The target was the UPF0102 protein AZKH_3739 from Betaproteobacteria: MREEKGNTGAGIVDPARGAKQARGKAAEMLAERFLSSRGVTTIARNVRCRGGEVDLICFDRGAVVFVEVRLRTNPRFGGAAASITATKRRRIELAARWWLYGAGRRHAERPCRFDAILLSSLDEDGIDWIRGAFDACFA

The starting binder was a 117-residue nanobody: QVQLQESGGGLVQAGGSLRLSCKASGITSNIRIMTWYRQAPGKERELVALILRSGMPFTVDSVKGRFTISRDNVQNTVYLEMNNLKPEDTAVYYCNAADLARQRDYWGQGTQVTVSS

Predicted starting complex, target first:
Amino acid sequence: MREEKGNTGAGIVDPARGAKQARGKAAEMLAERFLSSRGVTTIARNVRCRGGEVDLICFDRGAVVFVEVRLRTNPRFGGAAASITATKRRRIELAARWWLYGAGRRHAERPCRFDAILLSSLDEDGIDWIRGAFDACFA
Amino acid sequence: QVQLQESGGGLVQAGGSLRLSCKASGITSNIRIMTWYRQAPGKERELVALILRSGMPFTVDSVKGRFTISRDNVQNTVYLEMNNLKPEDTAVYYCNAADLARQRDYWGQGTQVTVSS
Repeated sequence: MREEKGNTGAGIVDPARGAKQARGKAAEMLAERFLSSRGVTTIARNVRCRGGEVDLICFDRGAVVFVEVRLRTNPRFGGAAASITATKRRRIELAARWWLYGAGRRHAERPCRFDAILLSSLDEDGIDWIRGAFDACFA
Repeated sequence: QVQLQESGGGLVQAGGSLRLSCKASGITSNIRIMTWYRQAPGKERELVALILRSGMPFTVDSVKGRFTISRDNVQNTVYLEMNNLKPEDTAVYYCNAADLARQRDYWGQGTQVTVSS
């Protein structure tokens, strides 16, 4: 065996990738439901391009809203909203631009904004919605 | 510290139905998400359905409309009702429980579902 076989414990079966996928999907479902209950409708999900990605693209009272969904696994750092890194911001902006030039071009003249949904747990009580989590990228 | 016991698998003809159960025991207070996965021979384990403690469900597109996940939080049991079964659904079905506070996943030993044509 060229790879290490000890990555998977006997009582805890990998694939860790599968379990991470389930958590990410749950977080997106909660974020979408939360936003929907507040009149923010999802128009696209999981938009990816080379070098960029955005979790949700939504419509809110005339604006196109690009939403990053984060599940915090370390509650020690509760103010993590400011932790959207410059690299992550640029990836989101790239995906937003890509979408507006293609599938979303009918929305290209709308005002846009970038929001974050931060979940401290996989329930509705742990949702923190940060409108305008970073500066507008198009004007 | 969490034990999962799947049951309800078996052999069924195409078009038939089965109901899987996954009972969680032990210290379950921090289990927020319970998930069904399946693994067909020669394939990777794949997500089938999940349910949050709130009862909010999700199923993947390939089984949407045929499989229903539900949860009894009092008994810490999750159910997967599988209708209109197809040979492609043949797999070992595994239950997973996620404890996010302790960053741990727990897995059952699986239950075989075999759908004959």

The site comprised a helical surface, from target P15 to R33, and loops carrying target T73, N74 and L122 to E124. Numbering runs sequentially along each chain, not by an antibody scheme, and residues not attributed to the target belong to the binder.

Initially, CDR2 residues L50, L52, M56 and F58 covered the helical patch around target M29 and L30, while framework Y37 and R45 met target P15, G18 and A19. Salt bridges joined R32 to target D123 and D105 to target R23. All structures and binding effects described here were computed, not measured. Each trial modified the best design so far, called the incumbent.

## Trial 1: I33V, L50V, P57I

Following I33V, L50V and P57I, the binder was predicted to bind less tightly. I33 in CDR1 had rested against target A22 and L122, and L50 against target A22 and M29, while P57 only grazed target M29. The variant could not be placed reliably. The shorter valines may have left gaps, but no substitution was tested alone.

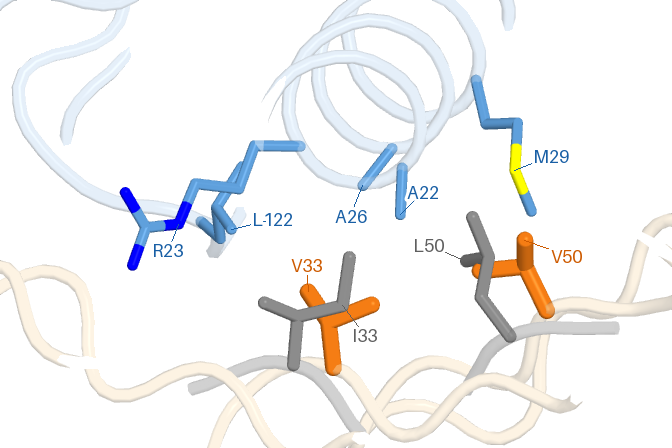
I33V and L50V are shown with target A22, R23, A26, M29 and L122 (old side chains gray, new orange, target blue). The close-ups each come from a single predicted structure, whose polar contacts are dashed; the text counts only contacts that most of the models share.

## Trial 2: L52Y

L52Y seemed to hurt predicted binding severely. The leucine had packed against target L30, and tyrosine yielded no dependable pose. This nonpolar spot probably could not accommodate a bulky, hydroxyl-bearing ring.

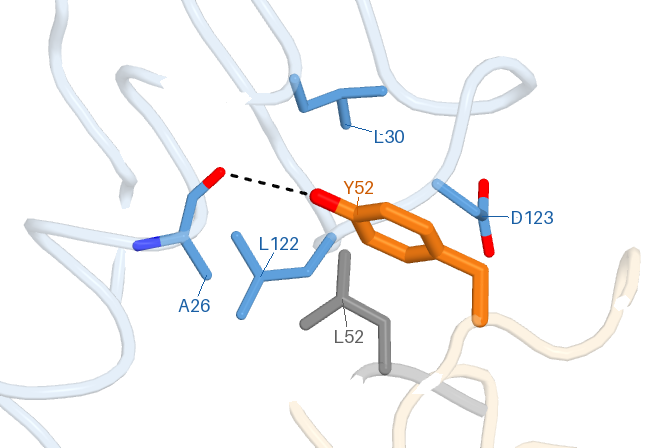
L52Y is shown with target A26, L30, L122 and D123.

## Trial 3: R32Y, T35D, M56T

Relative to the incumbent, R32Y, T35D and M56T made the modelled interaction much weaker. Together they removed the charge paired with target D123, introduced an acid near target A22, and shortened the side chain spanning target M29, L30 and R33. Any of these might explain why no convincing complex emerged.

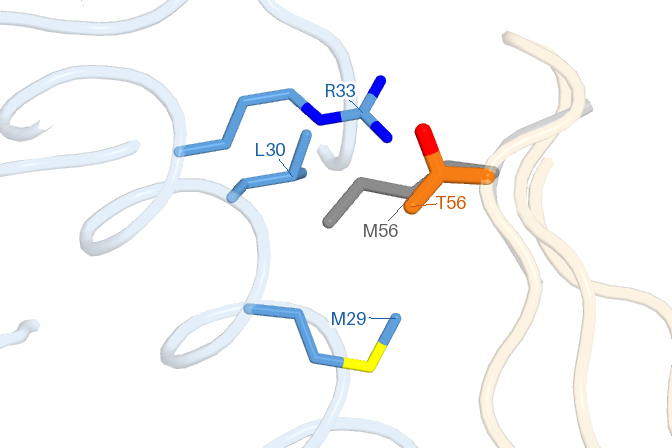
M56T is laid onto the earlier pose beside target M29, L30 and R33.

## Trial 4: P57T

Computationally, the binder carrying P57T bound more favorably than the incumbent and replaced it. Threonine, like proline, only brushed target M29, but L50 now reached target K25 and L52 reached target A26. Removing proline's backbone constraint may have let CDR2 settle against the helix.

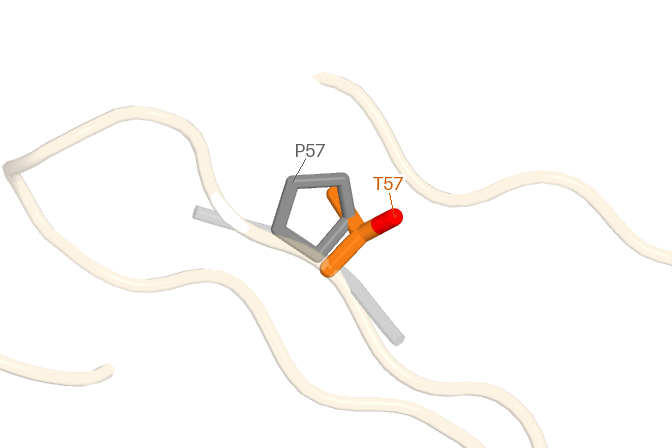
P57T is shown with no target residue close enough to draw.

## Trial 5: T35L

T35L probably left the binder far less tightly bound, according to the prediction. T35 had lain at the edge of contact with target A22, and the variant had no trustworthy pose. So light a contact apparently did not mean there was room for leucine.

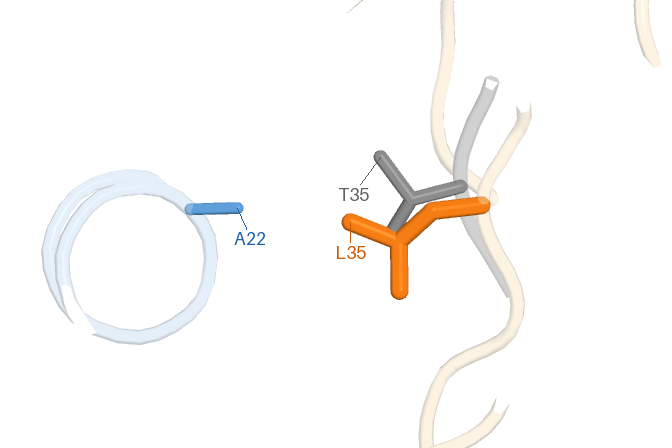
T35L is shown beside target A22.

## Trial 6: L52N

The L52N form was predicted to grip the target much less tightly. Leucine had covered target A26 and L30, whereas asparagine left the binding mode unresolved. Together with L52Y, this suggested that the position needed both nonpolar character and moderate size.

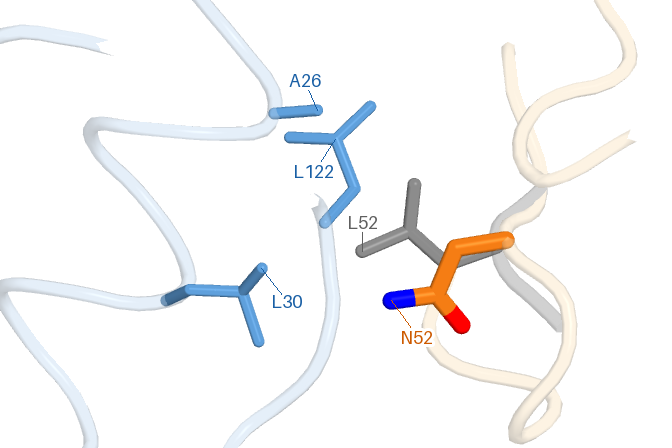
L52N is laid onto the earlier pose beside target A26, L30 and L122.

## Trial 7: R32Y, T35N, L100F

Following R32Y, T35N and L100F, the binder was expected to bind less tightly. Y32 packed against target L122 but gave up the salt bridge to target D123, and N35 still only skimmed target A22. In CDR3, F100 kept target L122 and reached target L71, S120 and S121, while leaving target R23. The added packing may not have repaid the lost charge pair.

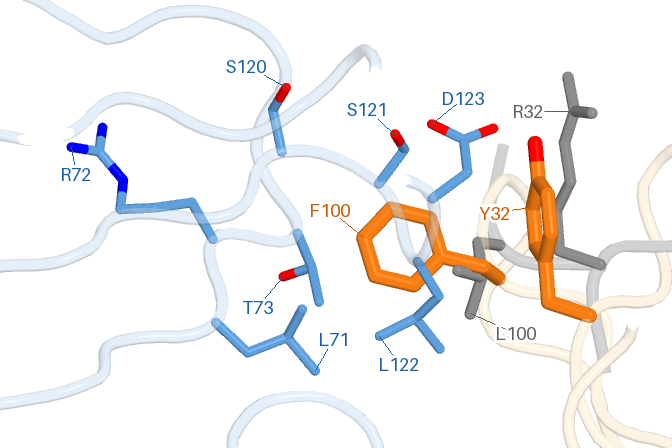
L100F and R32Y are shown with target L71 to T73 and S120 to D123.

## Trial 8: T57Y, F58P, N96K

T57Y, F58P and N96K together appeared to harm modelled binding greatly. F58 had lain across target K25 and M29, while T57 and N96 scarcely met target M29 and A19, respectively. No reliable pose remained. Proline may have distorted CDR2, although the new ring or charge could also have been responsible.

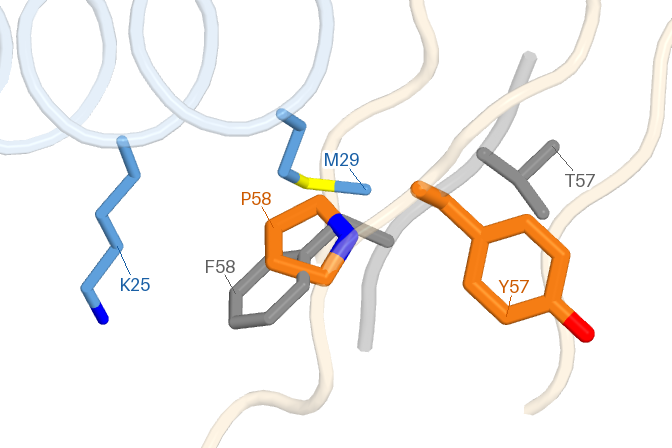
F58P and T57Y are shown with target K25 and M29.

## Trial 9: N96R

Relative to the incumbent, N96R made the computed interaction far weaker. The small CDR3 asparagine had only grazed target A19, and the arginine variant could not be positioned with confidence. A long cation may have been crowded there, or repelled by target K20 and R23, which would also fit the trial containing N96K.

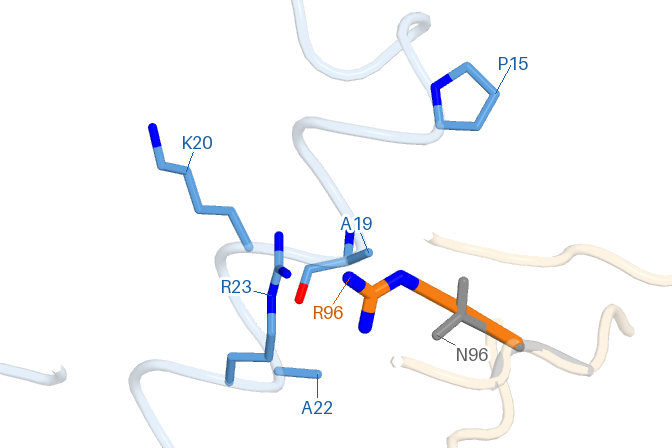
N96R is laid onto the earlier pose beside target P15, A19, K20, A22 and R23.

## Trial 10: S54V

In the computation, the binder carrying S54V bound more favorably and became the incumbent. Serine had made no lasting contact, whereas valine packed against target D123. Its branched side chain presumably extended the CDR2 contact surface onto this target loop.

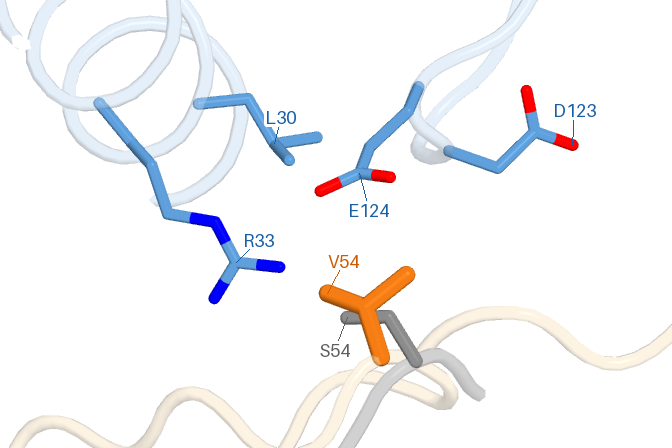
S54V is shown with target L30, R33, D123 and E124.

## Trial 11: R32K, A98Y, L100P

R32K, A98Y and L100P probably left the binder more tightly bound, as modelled, and all three were carried forward. K32 preserved the salt bridge to target D123 and packing against target L122. Y98 packed against target R23, which alanine had hardly reached, while P100 surrendered leucine's contacts with target R23, L71 and L122. Aromatic rings pack well against arginine, making Y98 a plausible contributor, though its effect was not isolated.

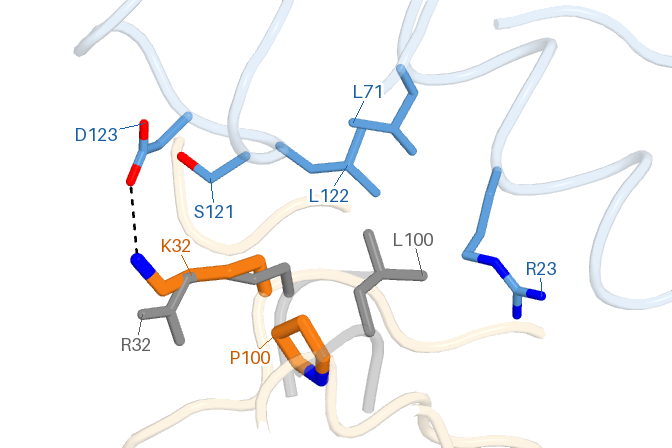
R32K and L100P are shown with target R23, L71, S121, L122 and D123.

## Trial 12: F58S

The F58S form was predicted to grip about as tightly as the incumbent, which was retained. Serine kept contact with target M29 but lost target K25, suggesting that the ring contributed little despite lying in the interface.

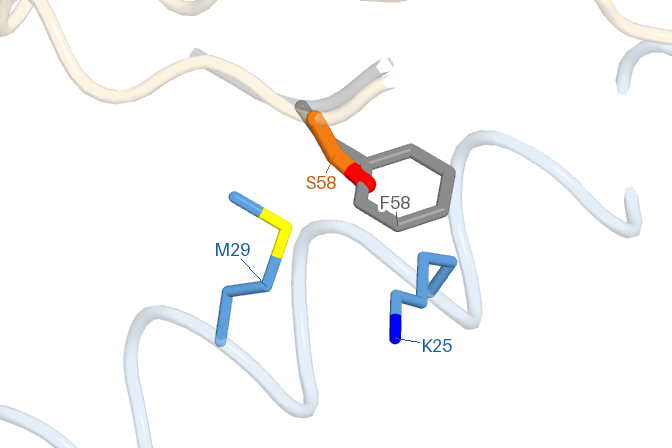
F58S is shown with target K25 and M29.

## Trial 13: I33L

Following I33L, predicted binding was essentially unchanged, and I33 stayed. Leucine kept target R23 and L122 and added target A22 and A26. Elsewhere, T35 gained packing against target A22, Y98 reached target L122, and framework L47 shifted from target A22 to Q21. The contacts did not explain why this broader packing brought no benefit.

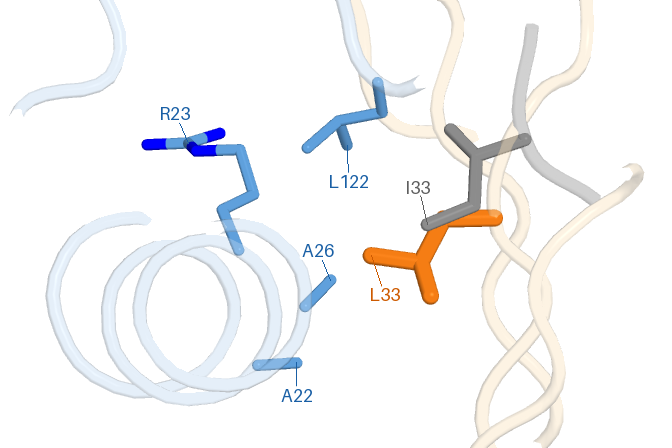
I33L is shown with target A22, R23, A26 and L122.

## Trial 14: S29E

S29E seemed neutral for computed binding and was not adopted. Neither serine nor glutamate engaged the target steadily from this CDR1 position, so the added charge presumably had no partner.

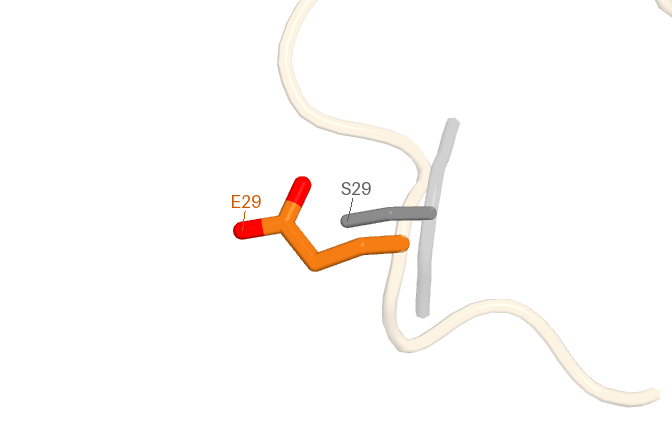
S29E is shown with no target residue near enough to draw.

## Trial 15: M56W

Relative to the incumbent, M56W weakened the predicted interaction. Tryptophan retained target R33 and L30 but lost target M29. A flexible methionine probably followed the helical surface better than a rigid indole could.

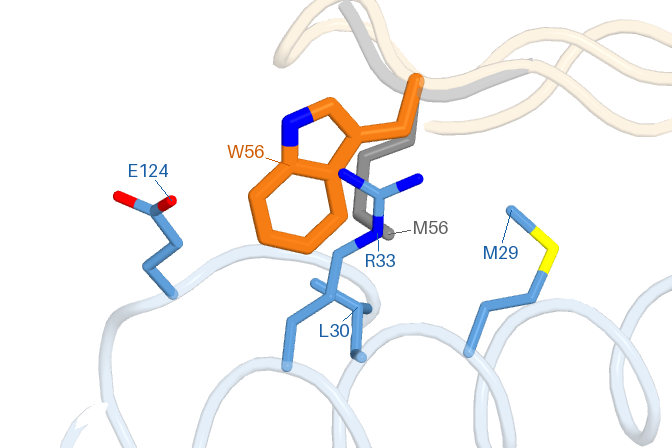
M56W is shown with target M29, L30, R33 and E124.

## Trial 16: L50F, M56Q, Q103D

Computationally, the binder carrying L50F, M56Q and Q103D bound less favorably than the incumbent. F50 added target A26, but Q56 only skimmed the target M29, L30 and R33 patch that methionine had covered. D103 traded a backbone hydrogen bond with target T73 and packing against target N74 for a salt bridge to target R23 and packing against target T73. Y98 gained a hydrogen bond to target R23 and contact with target L122, P100 reached target S121, and I33 lost target R23. The losses at positions 56 and 103 may have outweighed the gains.

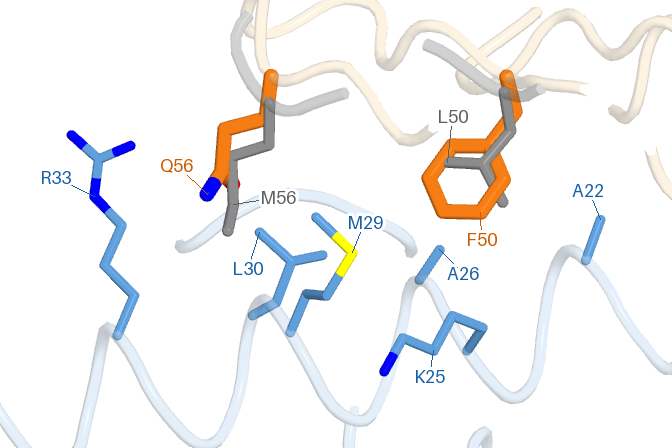
L50F and M56Q are shown with target A22, K25, A26, M29, L30 and R33.

## Trial 17: K32T, L52I, V54I

By prediction, K32T, L52I and V54I probably left the binder less tightly bound. I52 added target L122 and I54 added target E124. However, T32 lost the salt bridge to target D123 and scarcely reached target L122, and L47 lost target A22. As in trial 7, extra packing seemed a poor exchange for the charge pair, although the isoleucines could have contributed to the decline.

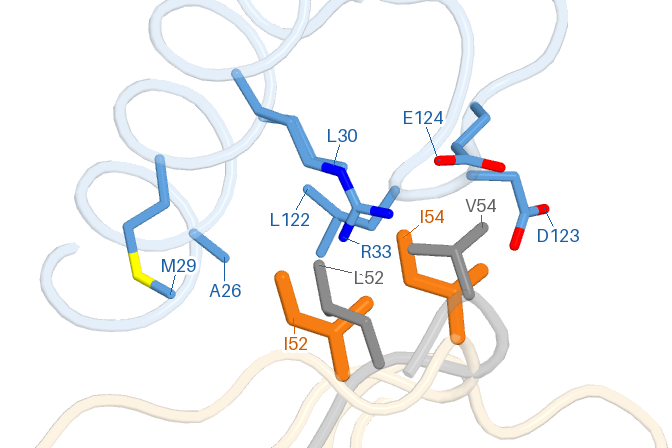
L52I and V54I are shown with target A26, M29, L30, R33 and L122 to E124.

## Trial 18: K32Y, T35Q, V54N

The form bearing K32Y, T35Q and V54N was predicted to grip far less tightly. It lacked both the lysine and the valine that had engaged target D123, carried a longer side chain near target A22, and gave no credible pose. Earlier trials made each substitution a possible cause.

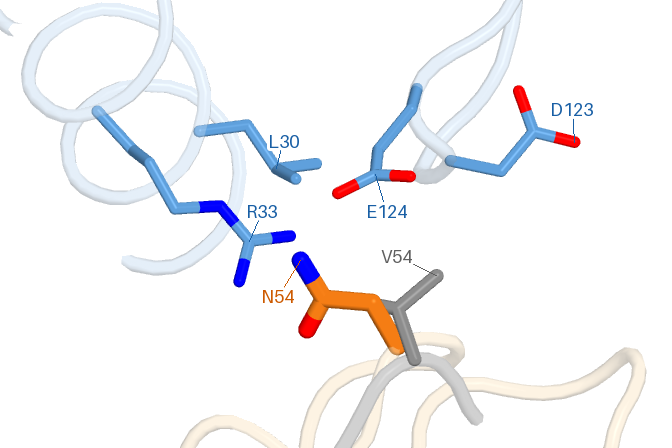
V54N is laid onto the earlier pose beside target L30, R33, D123 and E124.

## The resulting design

The best design arose in trial 11, carried R32K, S54V, P57T, A98Y and L100P, and was predicted to bind far better than the starting nanobody.

Its sequence was: QVQLQESGGGLVQAGGSLRLSCKASGITSNIKIMTWYRQAPGKERELVALILRVGMTFTVDSVKGRFTISRDNVQNTVYLEMNNLKPEDTAVYYCNAYDPARQRDYWGQGTQVTVSS

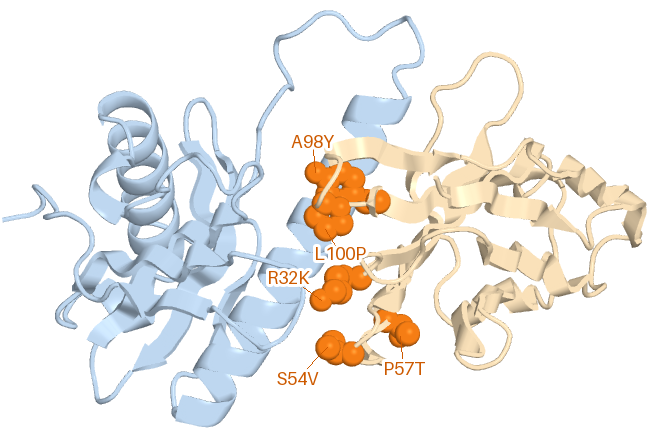
The whole final complex is shown with the target pale blue, the binder pale orange and side chains differing from the start as orange spheres.

The predictions favored moderately sized nonpolar side chains along the target's helical face, most clearly L52 against target A26 and L30, and M56 across target M29, L30 and R33. They preferred threonine to proline at position 57, and valine to serine at position 54 beside target D123. A positive residue at position 32 also appeared to suit that aspartate, although it was only ever removed alongside other substitutions.

Target R23 was held by I33, Y98 and a salt bridge from D105, while L50 covered target A22, K25 and M29, and Q103 hydrogen-bonded to the backbone of target T73. Untested framework contacts completed the interface: Y37 with the target G18 and A19 backbone, E44 with target R17, L47 with target A22, and R45 and W107 with target P15.

Glutamate at position 29, leucine at 33 and serine at 58 were tolerated. The predictions disfavored aromatic or polar replacements at 52, tryptophan at 56, larger residues at 35 and long cations at 96, and they did not reward added packing when it came at the cost of the salt bridge to target D123.